# Redesigning a minibinder against a Mesonia nitroreductase

The target is a nitroreductase from Mesonia.

Target sequence: MERTIKERRSIFPNQFTGEVIPDAKITELLELAHWAPSHRKTFPWRFHVIGGEAKIAFAEFMADTYKNTTPKFSEFKYHKLKEKVLNSSHIVIINMQPDPEKRVPEWEELAATAMAVQNLWLGATAKGLGGYWSSPSLIDKIPDYLRVADSERCLGLFYLGVPGEAELLRRERPELMNYVKWL

Starting binder sequence: NRLIDRAKAAIKAFTAIVDSGKLNRREIEAMIRLAQRMIPQLKAEADELAKSGSDKDKAEAEELRKLANDLEGIVEFLKEQLSDSFAHDSD

Predicted complex (target, then binder):
Amino acid sequence: MERTIKERRSIFPNQFTGEVIPDAKITELLELAHWAPSHRKTFPWRFHVIGGEAKIAFAEFMADTYKNTTPKFSEFKYHKLKEKVLNSSHIVIINMQPDPEKRVPEWEELAATAMAVQNLWLGATAKGLGGYWSSPSLIDKIPDYLRVADSERCLGLFYLGVPGEAELLRRERPELMNYVKWL
Amino acid sequence: NRLIDRAKAAIKAFTAIVDSGKLNRREIEAMIRLAQRMIPQLKAEADELAKSGSDKDKAEAEELRKLANDLEGIVEFLKEQLSDSFAHDSD
């Protein structure tokens, strides 16, 4: 477990092989996410999984939404938005449904959803998979694409794939004790 | 226009490096700095050419603006790569 925690990192879609992950493995990762704790067991996470042929329509949606809403169109960015989707085996849309009874503060439900995503990410890393959590500027349009209730909020996209052989950027961390006070 | 040619060459080179998937932090930061220096030059030249009534100058102004927008898109992409992992996941 310690090795997986230290090995987990953002792996971007341009680093994927293009290999397709079996849906059964996606379900296994989502099971790990579902074991995250939530205060008062509200289970606030709502995962929407895009794979296979559905990626084509989603890639077009992402690129076209960018084109239709940006004040400064970039041909480079238009194509990169499509490529991020198409190069990924799956895209896990990370939504949150706040408790309708508001039994807990929203920041706790956000924290619970983030813990669920971290479990998914650690599980992916342990299985030789990878990805990253993207928070695009068009995030507010994704619930409309999904046709979910207005109360369900999108927190971003997890682009999931099989990492290639590419050299990874060096990782460094500030000294832990800068962030720790013993009392 | 030499500025147009330089911008096209830079965009082509940056795109090839991005597509390789083999980026280091220094290269990303250098590409961002270079693009950020070119963008205001392209916009300033486009603004000057837009004052002309010439069809050629109007076409060049439009091309300069498209190139500036593409460089801005590259900068946004590179900053995403840098902010999402480089401080935390770089070795």

All structures and effects described here come from computation, not from experiment.

## 1. D70A + G73Y

The starting binder is the first parent. In its third helix, D70 hydrogen-bonds to target S74 and the backbone of target E75 and F76, and rests against E75. Binder G73 only grazes target S74 and F76.

The pair is predicted to weaken binding greatly and is dropped. Y73 lies against target F76 and K77, but A70 makes no hydrogen bonds, and binder E76 loses its salt bridge to target K77. The aspartate probably caps the start of a target helix, which alanine cannot do, though the tyrosine's bulk may also contribute.

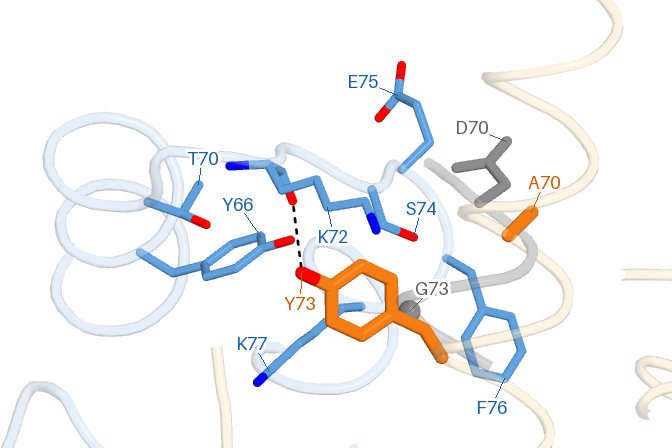
D70A and G73Y near target S74, E75, F76 and K77, with old side chains gray, new ones orange and target residues blue. Each close-up shows one of several predicted models, with close polar atoms joined by dashes; a bond that most other predictions lack is treated as absent in the text.

## 2. E76K + E80W

Further along helix 3, E76 forms a salt bridge with target K77. Binder E80 forms another with target K84, and both touches and hydrogen-bonds to target Y132.

Predicted binding is much weaker, so the parent stays. K76 finds no lasting partner, and W80 merely brushes target F12. Removing two acids and adding a positive charge plausibly suits this lysine-rich surface poorly.

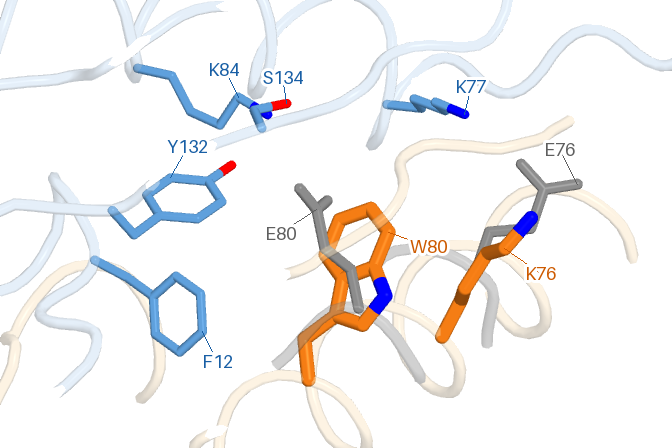
E76K and E80W with target F12, K77, K84 and Y132.

## 3. L23K + I74R

Binder L23 sits in a loop at the fringe of target L169, while I74 in helix 3 packs against target F76.

These changes are predicted to be very harmful and are discarded. K23 makes only glancing contacts. R74 still meets target F76, but binder D70 loses its hydrogen bonds to target S74 and E75. A long, charged side chain in place of a compact hydrophobic one may unsettle that neighboring network.

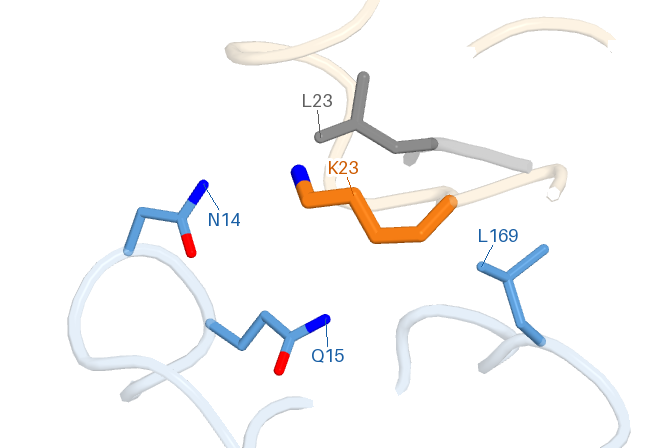
L23K beside target N14, Q15 and L169.

## 4. S85Y + F86D + S90W

All three positions lie in the binder's C-terminal tail. S85 lightly touches target S10, while F86 and S90 have no consistent contact.

The design is predicted to weaken binding and is not kept. W90 settles against target W121 and W133, and binder D91 reaches target R8, R9 and S10, while Y85 and D86 have no stable partners. The added contacts do not explain the loss.

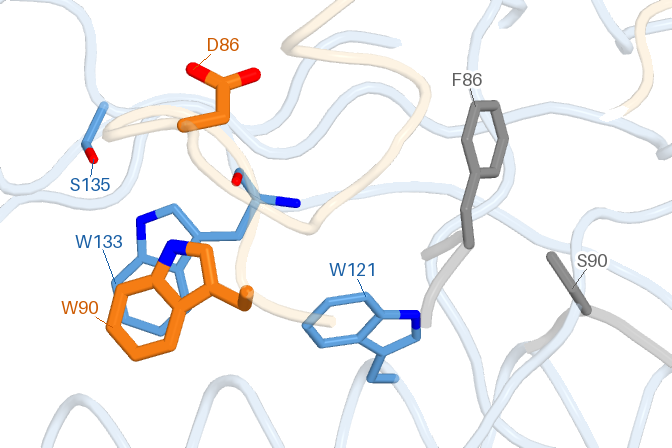
S90W and F86D near target W121, W133 and S135, with the parent overlaid on the new pose.

## 5. E72Q + E80Q

Two helix 3 acids become amides of similar size. In the parent, E72 pairs with target K72, and E80 engages target K84 and Y132.

The swap is predicted to be harmless but brings no gain, so the parent is retained. Both salt bridges disappear, although Q80 packs against target F12 and Y132. Neither charge seems essential, perhaps because exposed salt bridges often barely repay the cost of shedding water.

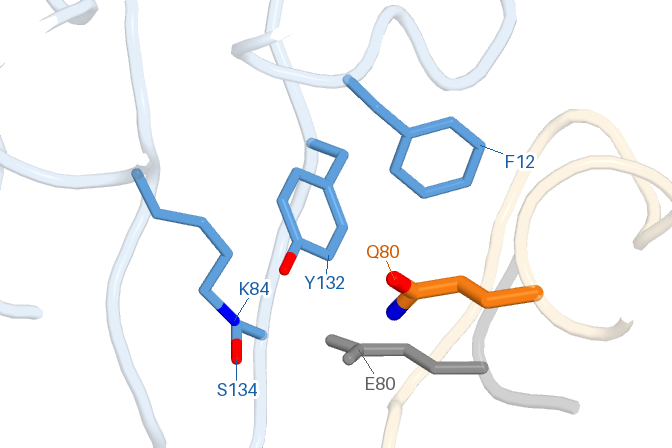
E80Q among target F12, K84, Y132 and S134.

## 6. V18H + F77W

V18, in binder helix 1, skims target N14 and K80. F77, in helix 3, lies against target F76 and K80.

Weaker binding is predicted, and both changes are set aside. W77 keeps the same partners, while H18 packs against target N14 and K80 and bonds to N14 through its backbone. The contacts show no obvious defect, but two larger side chains may crowd the same patch.

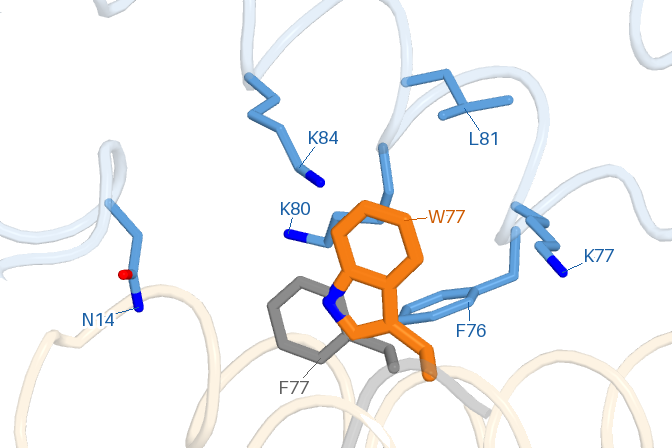
F77W beside target N14, F76 and K80.

## 7. S85G + D89E

In the tail, S85 has only marginal contact with target S10, and D89, in a short strand, has no regular partner.

Together the changes are predicted to strengthen binding, and this design becomes the parent. The G85 backbone hydrogen-bonds to target S10, as does binder D84. E89 forms a salt bridge with target K84, hydrogen-bonds to target Y132 and S134, and pairs backbone to backbone with target S135 and S137. Glycine's flexibility and glutamate's longer reach may help the tail dock along the target strand, though neither is tested alone.

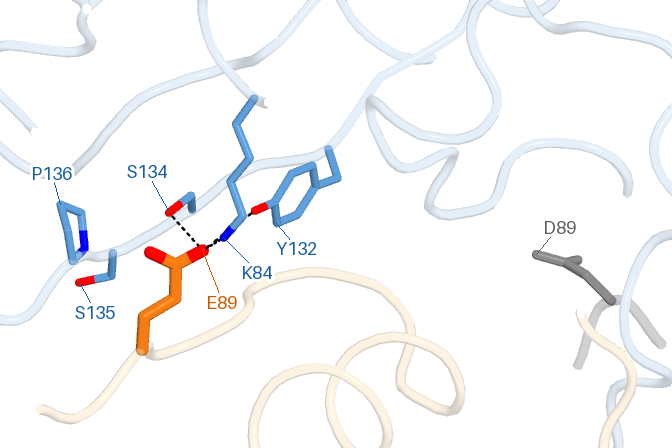
D89E with target K84, Y132, S134 and S135, the parent overlaid on the new pose.

## 8. L23D + E89W

Loop residue L23 grazes target N14, E167 and L169. Binder E89 holds its polar network with target K84, Y132, S134, S135 and S137.

Predicted binding hardly moves, and the parent stands. W89 trades that network for packing against target P136, and binder G85 loses its hydrogen bond. D23 gains a salt bridge to target R9 and a bond to the target L169 backbone. Gains may offset losses, or the network may matter less than it appears to.

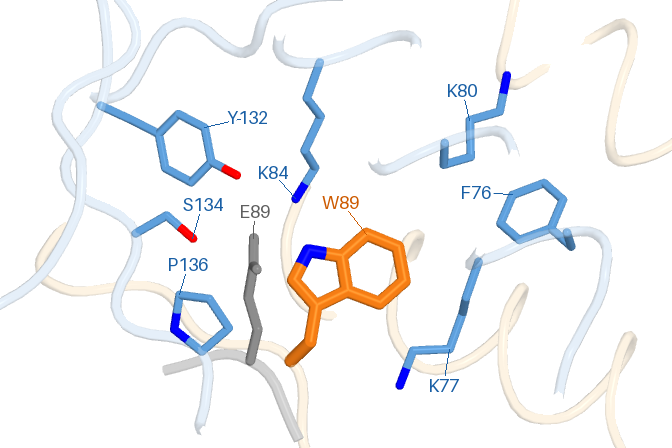
E89W near target K84, Y132, S134 and P136.

## 9. E80D + D84E

One binder acid is shortened and another lengthened. E80 contacts target F12, K84 and Y132. D84, in the loop after helix 3, forms salt bridges with target R8 and R173 and hydrogen-bonds to the side chain and backbone of target S10.

Although charge is conserved, the combination is predicted to be harmful and is rejected. D80 scarcely reaches target F12. E84 keeps target R173 and touches R171, but loses R8 and S10. That site probably favors aspartate's shorter reach, though position 80 may share the blame.

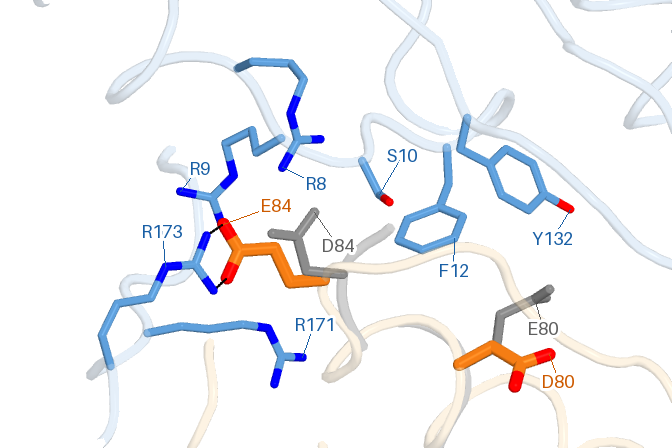
D84E and E80D with target R8, S10, F12, Y132 and R173.

## 10. E76V + G85Y

Binder E76 pairs with target K77, and the backbone of loop residue G85 bonds to target S10.

This pair is predicted to weaken binding, leaving the parent in place. Y85 preserves the backbone bond, but V76 has no lasting contact. Both designs that replace E76 fare poorly, suggesting that its salt bridge matters, although each carries a second change.

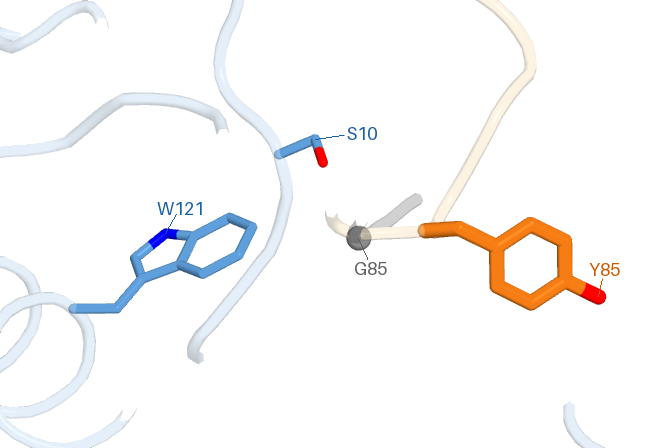
G85Y near target S10 and W121.

## 11. S83E + D84H + F86R

In the loop after helix 3, S83 brushes target S10 and F12, D84 engages target R8, S10 and R173, and F86 now rests on target W133 and S135.

The prediction is weaker binding, so none is carried forward. E83 and R86 find no stable partners, and H84 only packs against target F12. Binder E80, Q81 and G85 also lose contacts. Removing an acidic anchor and a hydrophobic contact together likely loosens the whole loop.

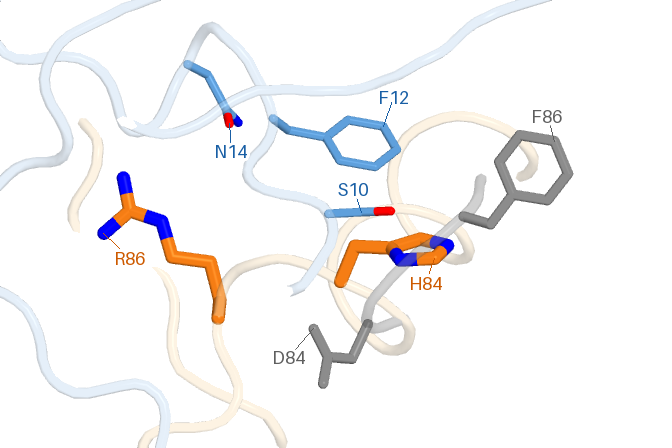
D84H and F86R with target S10, F12 and N14, the parent overlaid on the new pose.

## 12. R25Q + F86I

R25, in binder helix 2, is just within reach of target L169 and R170. Binder F86 lies against target W133 and S135.

The changes are predicted to be helpful, giving a new parent. Q25 packs against target L169, and I86 stays on target W133. Binder D91 gains a backbone bond to target T70, while D84 gives up target R173. Isoleucine favors extended backbones and may suit the approach to the binder's strand, but the closer packing at 25 could also contribute.

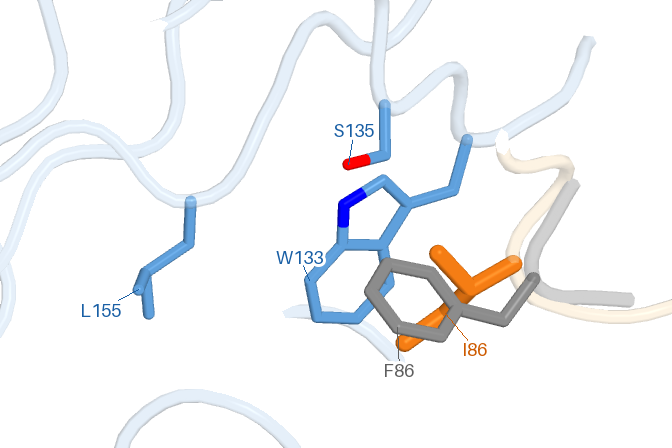
F86I beside target W133, S135 and L155.

## 13. Q25E + F77M

Binder Q25 touches target L169, and F77 sits against target F76 and K80.

Binding is predicted to stay about the same, and the parent is kept. E25 only skims target L169 and R170, while M77 retains both of phenylalanine's partners. Position 77 appears to need a suitably sized hydrophobic group more than an aromatic ring.

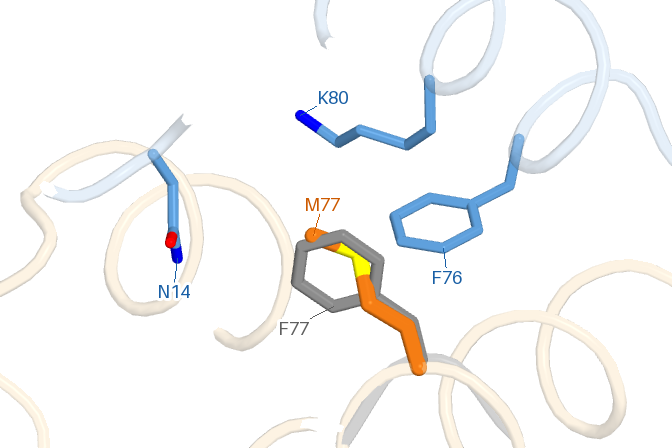
F77M with target N14, F76 and K80.

## 14. A87Y + E89N

In the binder's strand, A87 touches target Y132 and pairs with the backbone of target W133 and S135. Binder E89 bonds to target K84, Y132, S134, S135 and S137.

These changes are predicted to be neutral and are not adopted. N89 only packs against target P136, and binder D91 loses several contacts, yet Y87 maintains the backbone pairing. That pairing may be enough to hold the strand, even with different side chains.

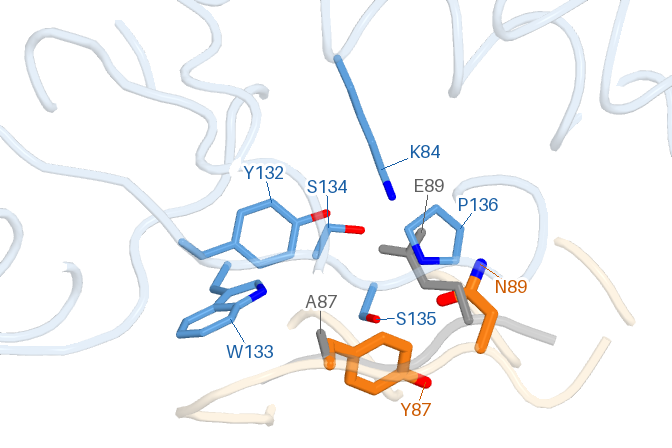
A87Y and E89N along target Y132, W133, S134, S135 and P136.

## 15. Q25R + E89S

Binder Q25, which rests on target L169, returns to arginine. E89, linked to target K84 and the strand around target S134, becomes serine.

No real difference in binding is predicted, so the parent remains. R25 sits near the like charge of target R170, and S89 keeps just a backbone pairing with target S135. The glutamate again looks dispensable. Tolerance of arginine at 25 also hints that F86I matters more in design 12, without isolating it.

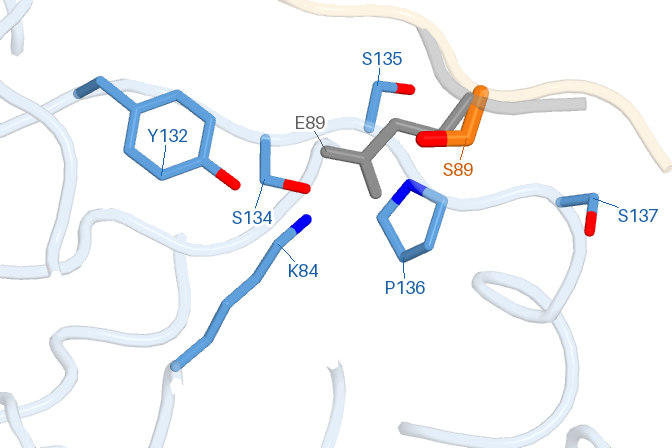
E89S near target K84, Y132, S135 and S137.

## 16. V18I + E80N + D91N

The backbone of binder V18 bonds to target N14, and E80 contacts target F12 and Y132. The binder's terminal D91 touches target P71 and hydrogen-bonds to target T70, K77 and S137.

This combination is predicted to strengthen binding and is kept. I18 adds packing against target F76, while N80 only grazes target F12. N91 nestles against target Y66 and T70 and hydrogen-bonds to target T69, T70 and S137. Fuller cover of target F76 and a better seated tail are plausible reasons, but the contributions cannot be separated.

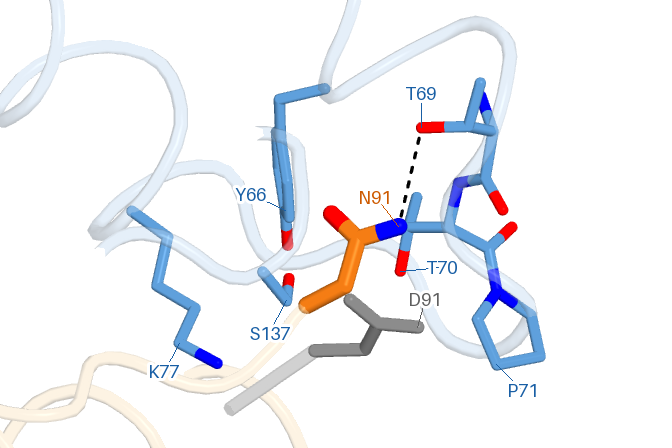
D91N among target Y66, T69, T70, P71 and S137.

## What the predictions favor

Design 16 is the best overall, with far stronger predicted binding than the start and a confidently modelled interface. It carries V18I + R25Q + E80N + S85G + F86I + D89E + D91N.

Final binder sequence: NRLIDRAKAAIKAFTAIIDSGKLNQREIEAMIRLAQRMIPQLKAEADELAKSGSDKDKAEAEELRKLANDLEGIVEFLKNQLSDGIAHESN

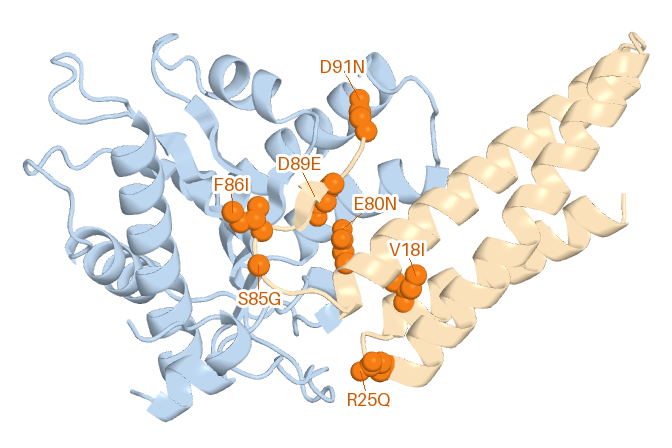
The final complex, with the target pale blue, the binder pale orange and side chains that differ from the start as orange spheres.

Because changes come in groups, preferences at single positions are inferences. Around target F76, the predictions favor medium-sized hydrophobic side chains: binder I18, I74 and either phenylalanine or methionine at 77. Beside this cluster they favor two acids, D70 for target S74 and the adjoining backbone, and E76 for target K77.

They also favor a tail that runs along the target's strand. Binder D84 engages target R8 and S10, G85 offers flexibility, a hydrophobic residue at 86 covers target W133, and the backbone at 87 pairs with target W133 and S135. A neutral amide at 91 fits near target Y66, T69 and T70. Binder positions 25, 72, 80 and 89 appear more forgiving, even where they form salt bridges.

The predictions argue against removing the acids at 70 and 76, replacing D84 even with glutamate, putting charge at 74 or 86, and introducing larger rings at 73, 77, 80 or 85.